# Side-chain substitutions in a minibinder against a bacterial thiamine-binding domain protein

How can a helical binder cover a surface where nonpolar and charged groups lie side by side? Burying hydrocarbon is generally favorable, but taking water away from a charge is costly unless a polar partner replaces it. The target, a bacterial thiamine-binding protein domain-containing protein, poses this problem across a site made mostly of strands and loops. Every structure and every effect on binding described here is predicted by computation, not measured.

Target sequence: MKVIVDFCLVPIGVGVSVSKYIAECEKILAEAGLKTQLHAYGTNIEGDWEDVFKAIQRCHERVHEMGAPRISSTIRLGTRTDREQTMEDKVRSVQEKLQVT

Starting binder sequence: SLSPEELARERALVVELKEATFRLAREGGTAAELQRYVDRGEQLIREVRDPENREYAREFARVLAELLEEAREREAAQ

This is the structural model for those sequences.
């Protein structure tokens, strides 16, 4: 089952800079073969449900290895079965709706 | 609907909240400092018009509120 996820990870209690853990997470997502799009607040991820959530778990494990004792993550996900939709289609559809009104 | 300039301004405000959230999560903060950022997040939730920008302001305010509770507990134990 395909999923589109908006993923934001916040490490708590670490001395590692934000850019360093972001780079490691982006590497993990890319090595998993997932389509990703970094944005101002986090990363949009598109792929198979199990592959996406496995990669998110790997991000948590890696950030803990880097020294974060605690992580707060926000995951917003969407699925649909009535037609195909990509990350780009989802963003474009919302923008078109807002511009009409 | 928001102009590109209005959207960018909202995003910059929420990014400032994000950066404060990440910094305070890394370094810690006093309950007083954390309370100010929780209040700022609540203000942004009310003022920001773009649904995505508002949702992220809400998420950062939630993280800040968790940090605030921990700071209050830490300070009450001193």
């Amino acid at each position: 089952m395909k999923v589109i996820v908006d993923f934001c990870l916040v490490p708590i209690g670490v001395g590692v800079s934000v850019s360093k853990y972001i780079a490691e997470c982006e590497k993990i997502l890319a090595e998993a073969g997932l389509k990703t799009q970094l944005h101002a607040y986090g990363t949009n991820i598109e792929g198979d449900w199990e592959d996406v959530f496995k990669a998110i778990q790997r991000c948590h494990e890696r950030v803990h290895e880097m020294g974060a004792p605690r992580i707060s993550s926000t995951i917003r996900l969407g699925t649909r079965t009535d037609r195909e939709q990509t990350m780009e289609d989802k963003v474009r559809s919302v923008q078109e709706k807002l511009q009409v009104t | 609907s928001l102009s590109p300039e209005e959207l960018a301004r909202e995003r910059a405000l929420v990014v400032e909240l994000k950066e404060a959230t990440f910094r305070l999560a890394r370094e810690g903060g006093t309950a007083a400092e954390l309370q100010r950022y929780v209040d700022r997040g609540e203000q942004l939730i009310r003022e920001v018009r773009d649904p995505e920008n508002r949702e992220y302001a809400r998420e950062f305010a939630r993280v800040l509120a968790e940090l605030l509770e921990e700071a209050r507990e830490r300070e009450a134990a001193q």

The 78-residue binder meets the target through helices 1 and 3. Each step makes one or more substitutions in the parent, the best design so far, and is judged against it.

## Step 1: F22D

F22D, in helix 1, is expected to reduce affinity and is not kept. The parent's phenylalanine rests against target V10, V18 and Y21. The variant cannot be placed reliably, so its contacts are unknown, but a short, charged aspartate is probably a poor match for this hydrophobic patch.

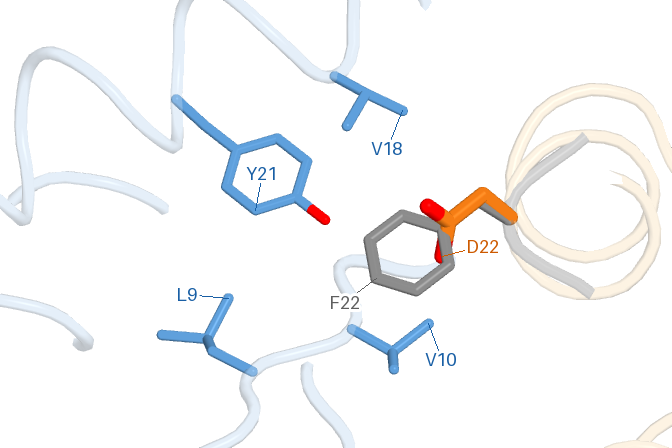
F22D laid onto the parent's pose, with the old side chain in gray, the new one in orange, and target L9, V10, V18 and Y21 in blue. Dashes in these pictures mark polar contacts in a single prediction; the discussion ignores those that don't recur across predictions.

## Step 2: F60I

With F60I, in helix 3, the design is far less likely to bind, by the model. Binder F60 lies against target C8 and Y41, whereas no dependable complex emerges with isoleucine. Both side chains are hydrophobic, which suggests that the ring's reach or flat shape matters. The parent keeps F60.

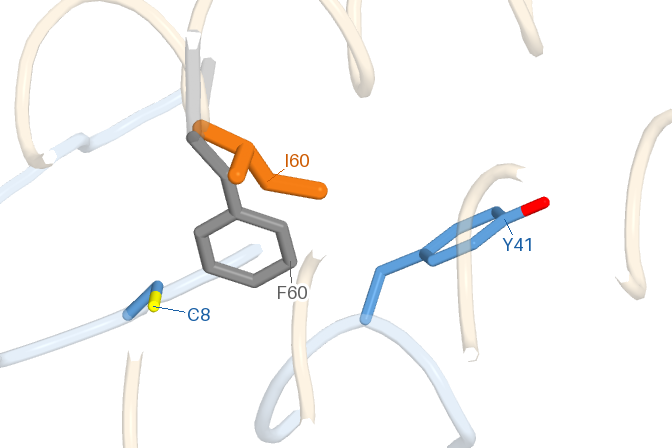
F60I beside target C8 and Y41.

## Step 3: Y56T and F60L

Together, Y56T and F60L are expected to reduce affinity sharply, and neither is kept. Binder Y56, a helical turn from F60, hydrogen-bonds to target D6 and presses against D6, C8, H39 and Y41. Removing both rings leaves the binding mode uncertain, and this step cannot divide the loss between them.

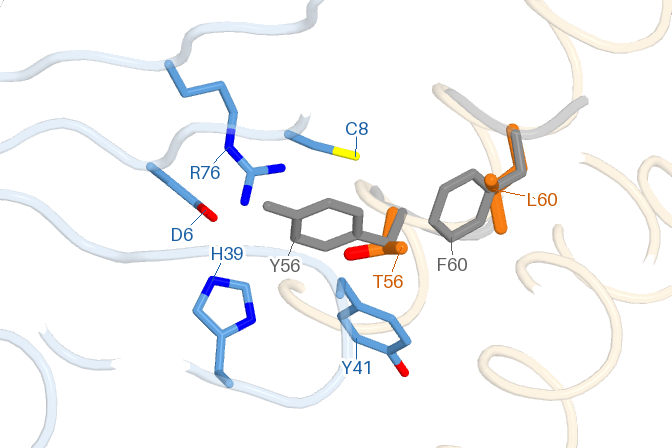
Y56T and F60L laid onto the parent's pose, near target D6, C8, H39 and Y41.

## Step 4: Y56I

By the model, Y56I alone makes the design far less likely to bind. Isoleucine has no hydroxyl to offer target D6 and no ring to spread across target C8, H39 and Y41. Either loss could explain why the variant has no well-defined placement. The parent is unchanged.

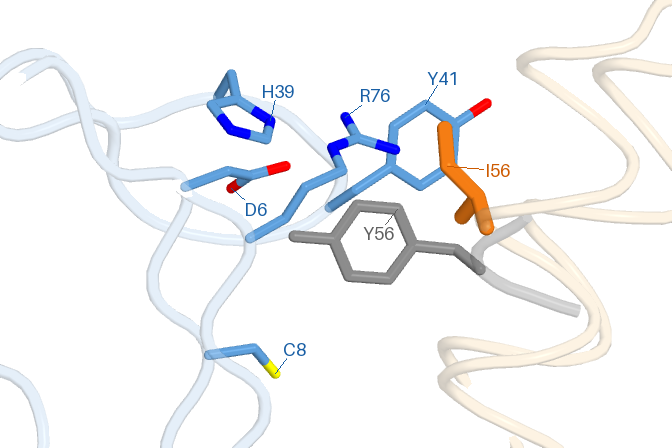
Y56I among target D6, C8, H39, Y41 and R76.

## Step 5: A25K

A25K, in helix 1, is expected to reduce affinity greatly and is dropped. The alanine touches target I12 while its backbone hydrogen-bonds to that of target G13. Such a close approach probably leaves little room for a long, charged lysine, although the variant's structure is too uncertain to confirm a clash.

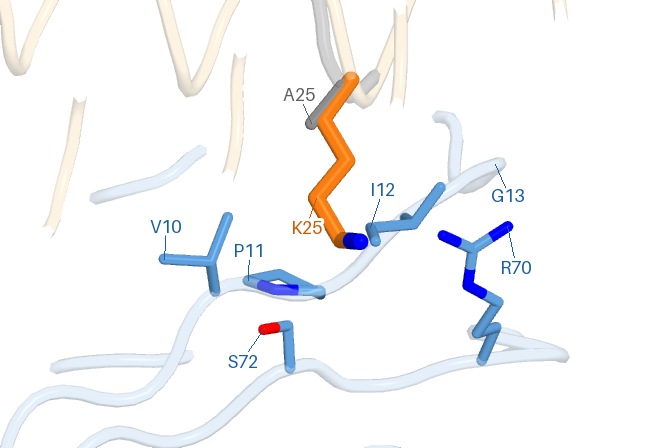
A25K laid onto the parent's pose, near target V10, P11, I12 and G13.

## Step 6: Y56W

With Y56W, the design is far more likely to bind, by the model. Tryptophan preserves the hydrogen bond to target D6 and the packing against D6, C8, H39 and Y41, and it also reaches target T74. Its indole plausibly suits this mixed surface by pairing a broader ring system with an NH donor.

Elsewhere, binder E55 loses its salt bridge to target R76, and binder F60 loses contact with target C8, but the gain evidently outweighs these changes. This variant becomes the parent.

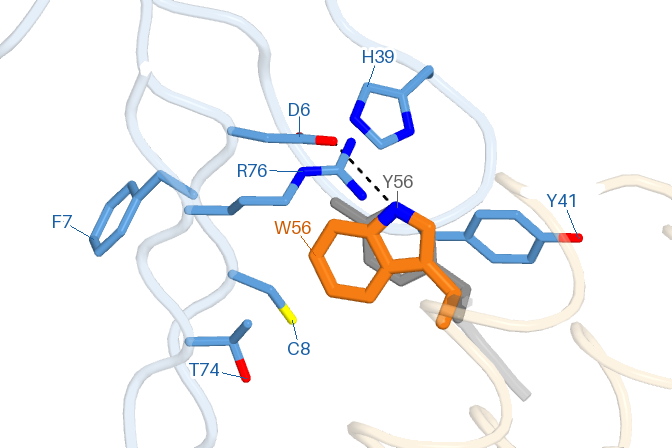
Y56W among target D6, C8, H39, Y41 and T74.

## Step 7: A25V and N53Q

The pair A25V and N53Q is expected to reduce affinity steeply, and both are discarded. No trustworthy complex is predicted. Valine may crowd the approach to target I12 and G13, while the longer glutamine may disturb the hydrogen bond from binder N53, in helix 3, to target Y41. Either or both could be responsible.

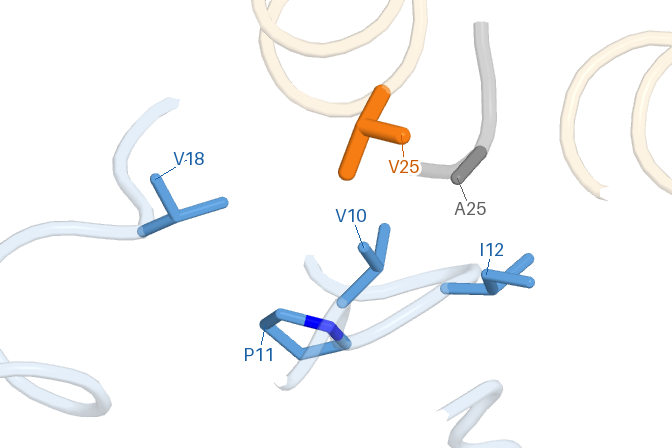
A25V near target V10, P11, I12 and V18.

## Step 8: F22W

F22W leaves the design far less likely to bind, by the model. In the current parent, the phenylalanine contacts target C8, L9, V10, P11 and V18. Tryptophan keeps V10 and V18 and reaches target I22 but gives up the rest, and binder K18 no longer leans on target Y41. The larger ring seems unable to settle as closely against the strand, so F22 stays.

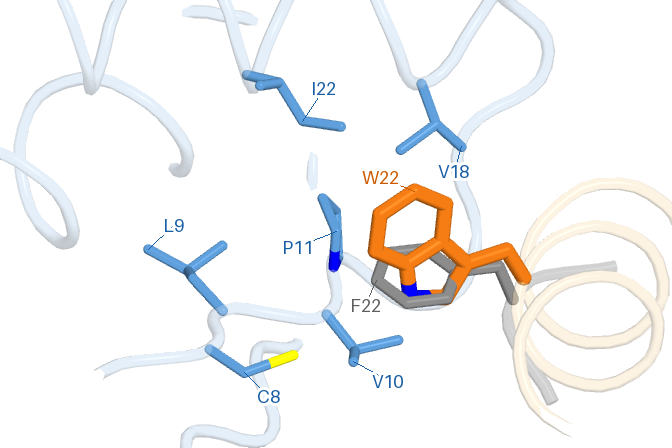
F22W with target C8, L9, V10, P11, V18 and I22.

## Step 9: K18L

The helix 1 substitution K18L is expected to reduce affinity. Lysine both lies along target Y41 and hydrogen-bonds to the backbone of target A40. Leucine maintains the Y41 contact but has no side-chain donor, making the missing hydrogen bond the likely cost. The parent retains K18.

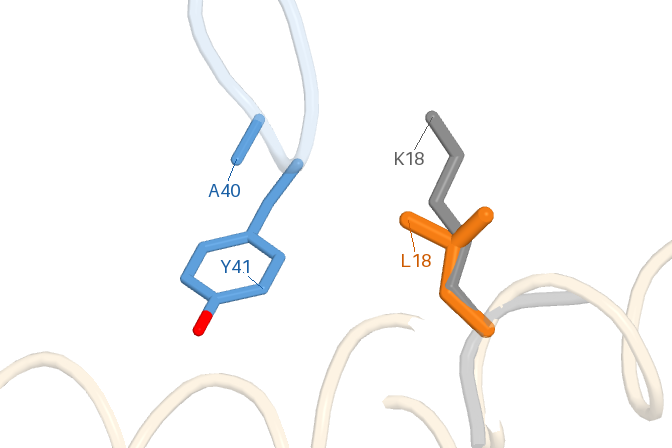
K18L beside target A40 and Y41.

## Step 10: E55D

With E55D, in helix 3, the design is about as likely to bind as the parent, by the model. Glutamate only grazes target R76, whereas aspartate forms a salt bridge with it. The attraction may be offset by the cost of partly dehydrating both charges. The substitution is not carried forward.

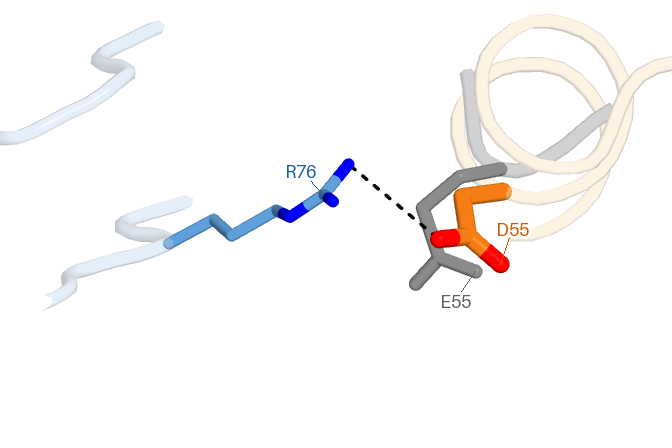
E55D beside target R76.

## Step 11: V14Y and A25Y

Combining V14Y and A25Y is expected to reduce affinity severely, so the parent stands. Both put large rings where small helix 1 residues meet the target, V14 at target Y41 and A25 at target I12 and G13. Crowding is a reasonable guess, but the variant has no reliable placement and neither substitution is tested alone.

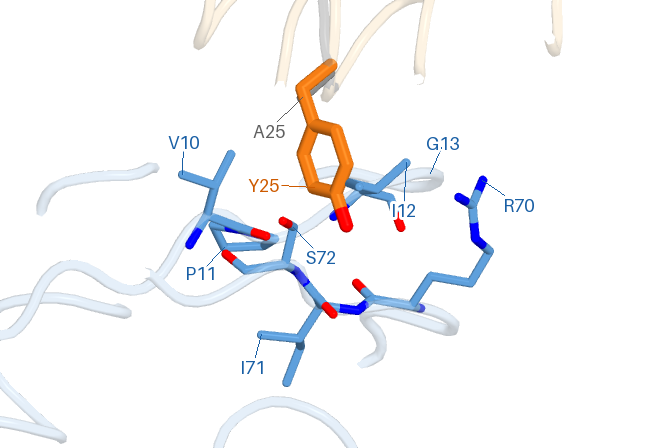
A25Y laid onto the parent's pose, near target P11, I12, G13, R70 and S72.

## Step 12: E52Q

E52Q is expected to leave affinity essentially unchanged and is not adopted. In helix 3, the glutamate sits near the like charge of target D6 but also pairs with target R76. Glutamine makes no lasting target contact, and binder L67 loses its contact with target I12. Removing a repulsion along with these attractions may roughly balance out.

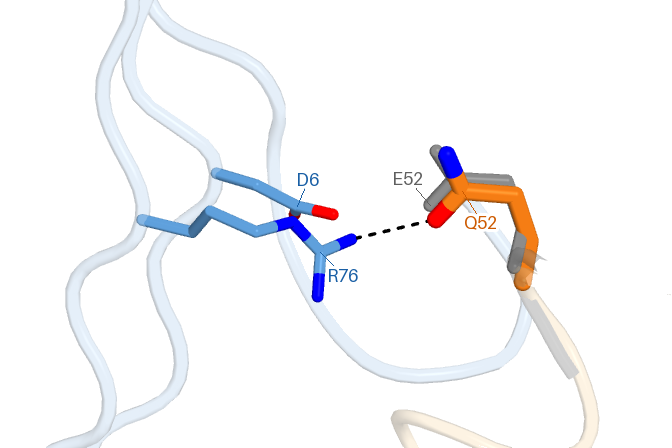
E52Q near target D6 and R76.

## Step 13: F60L

On its own, F60L makes the design far less likely to bind, by the model. The parent's ring sits against target Y41, and with leucine the complex is no longer predicted with confidence. As with isoleucine in step 2, an aliphatic group appears unable to stand in for the aromatic face. F60 remains.

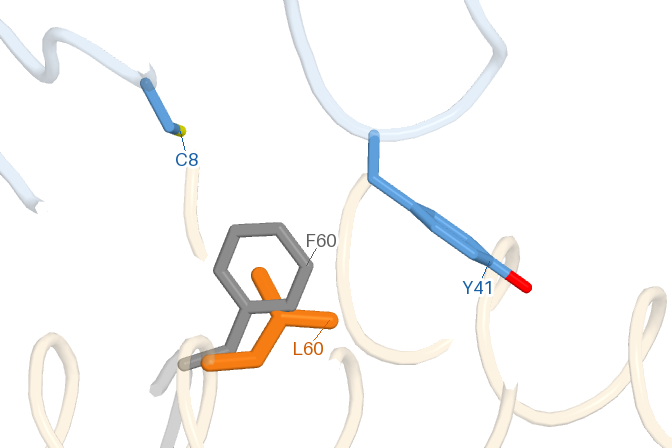
F60L beside target C8 and Y41.

## Step 14: R26G

R26G, in helix 1, is expected to enhance affinity. Arginine rests against target G15, whereas glycine makes backbone-to-backbone hydrogen bonds with target V14 and G15. Binder F22 also gains contact with target I22, and binder E27 with target V16.

Glycine usually destabilizes a helix, but here its small size and conformational freedom probably let the main chain fit against the target loop. The new parent carries Y56W and R26G.

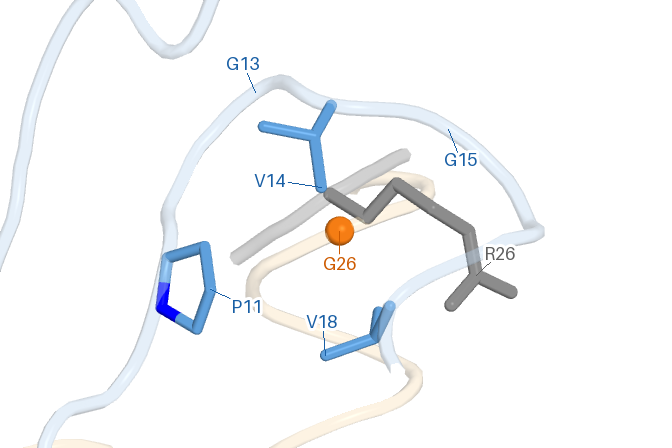
R26G with target P11, G13, V14, G15 and V18.

## Step 15: V63T

By the model, V63T leaves the design about equally likely to bind. In helix 3, valine packs against target S72, which the similarly shaped but more polar threonine merely brushes. That contact apparently contributes little, and the parent keeps valine.

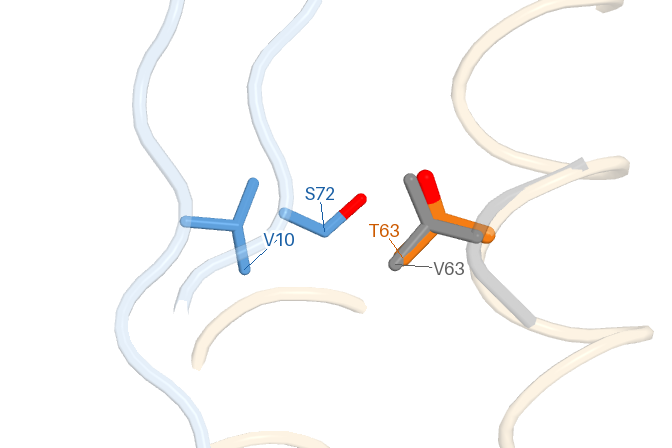
V63T near target V10 and S72.

## Step 16: F22D and G26L

F22D with G26L is expected to reduce affinity greatly, and the pair is set aside. The binder shifts to a different pose. Aspartate abandons the phenylalanine's hydrophobic patch and hydrogen-bonds to the backbone of target G13 and G15. Leucine touches target G13, and the glycine's backbone bonds to target V14 and G15 disappear. The new contacts seem a poor trade, though each substitution's share of the loss is unresolved.

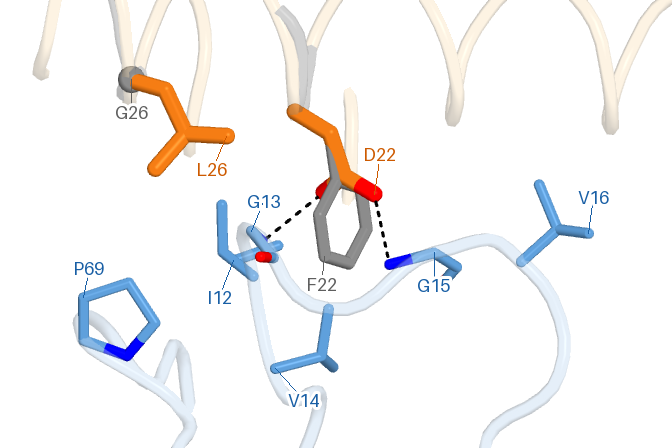
F22D and G26L with the parent laid onto the new pose, near target I12, G13, V14, G15 and V16.

## Step 17: E52R and E55F

With E52R and E55F, the design is more likely to bind, by the model. Arginine at 52 has no persistent target partner, so both the repulsion from target D6 and the salt bridge to target R76 are gone. Phenylalanine at 55 lies against target T74 and R76, where glutamate hardly reached R76.

A ring can cover the threonine methyl and the flank of an arginine, and removing negative charge near target D6 may also help. Neither substitution is isolated, so the credit belongs to the pair, and both enter the parent.

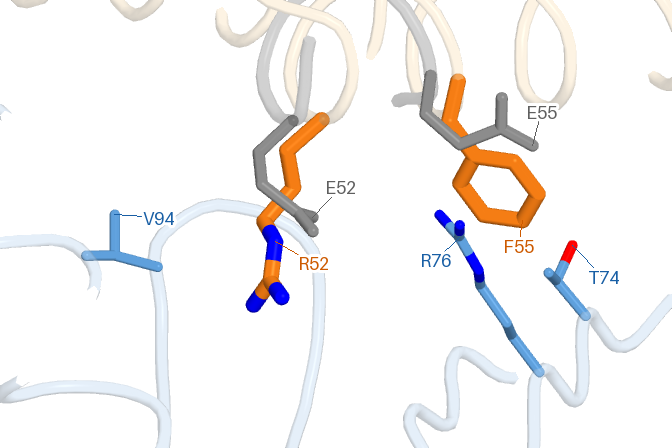
E52R and E55F with target T74, R76 and V94.

## Step 18: E70Q

E70Q, in helix 3, is expected to make little difference to affinity. The glutamate's salt bridge to target R70 gives way to packing against the same residue, and binder V63 gains contact with target S72. These contacts may compensate, or the ion pair may be worth little. The substitution is not kept.

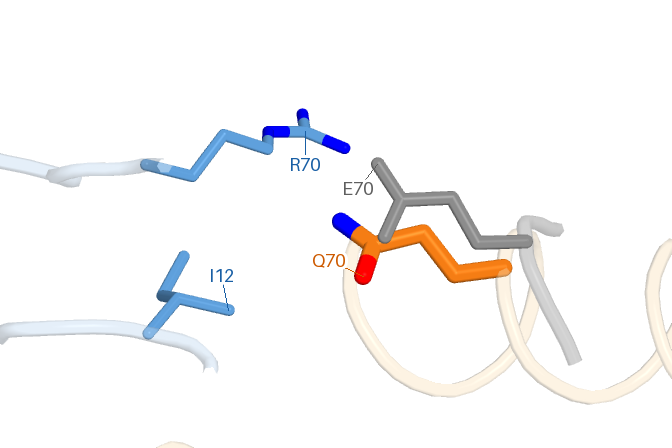
E70Q near target I12 and R70.

## The final design: R26G, E52R, E55F and Y56W

The highest-ranked design is the variant from step 17. By the model, it is far more likely to bind than the starting design, and its interface is predicted with confidence.

Final binder sequence: SLSPEELARERALVVELKEATFRLAGEGGTAAELQRYVDRGEQLIREVRDPRNRFWAREFARVLAELLEEAREREAAQ

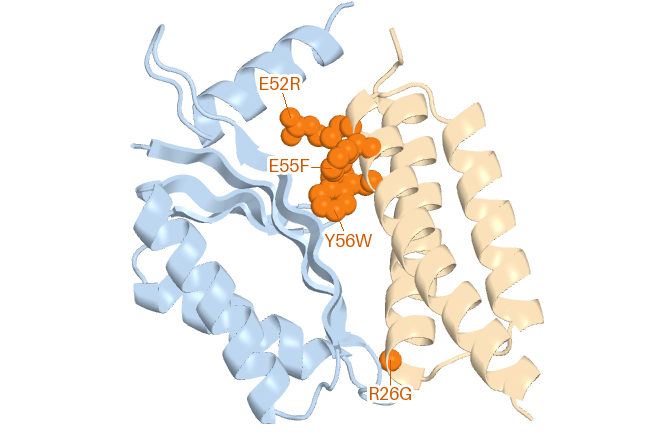
The final complex, with the target in pale blue, the binder in pale orange, and the substitutions R26G, E52R, E55F and Y56W as orange spheres.

## What this target wants from a binder

The predictions favor aromatic anchors matched to their surroundings. Binder position 22 prefers phenylalanine on the hydrophobic patch around target V10 and V18. Position 56 prefers tryptophan, which covers the strands while hydrogen-bonding to target D6, and position 60 prefers phenylalanine against target Y41.

At the target stretch from I12 to G15, they favor small binder residues, alanine at 25 and glycine at 26, that allow the backbones to meet. Lysine at binder position 18 supplies both packing and a hydrogen bond, and binder R52 and F55 are favored as a pair. Conservative substitutions at binder positions 52, 55, 63 and 70 matter little, even when a salt bridge is gained or lost.

The predictions argue against aspartate or tryptophan at 22, aliphatic replacements for the rings at 56 and 60, loss of the donor at 18, and added bulk at 25.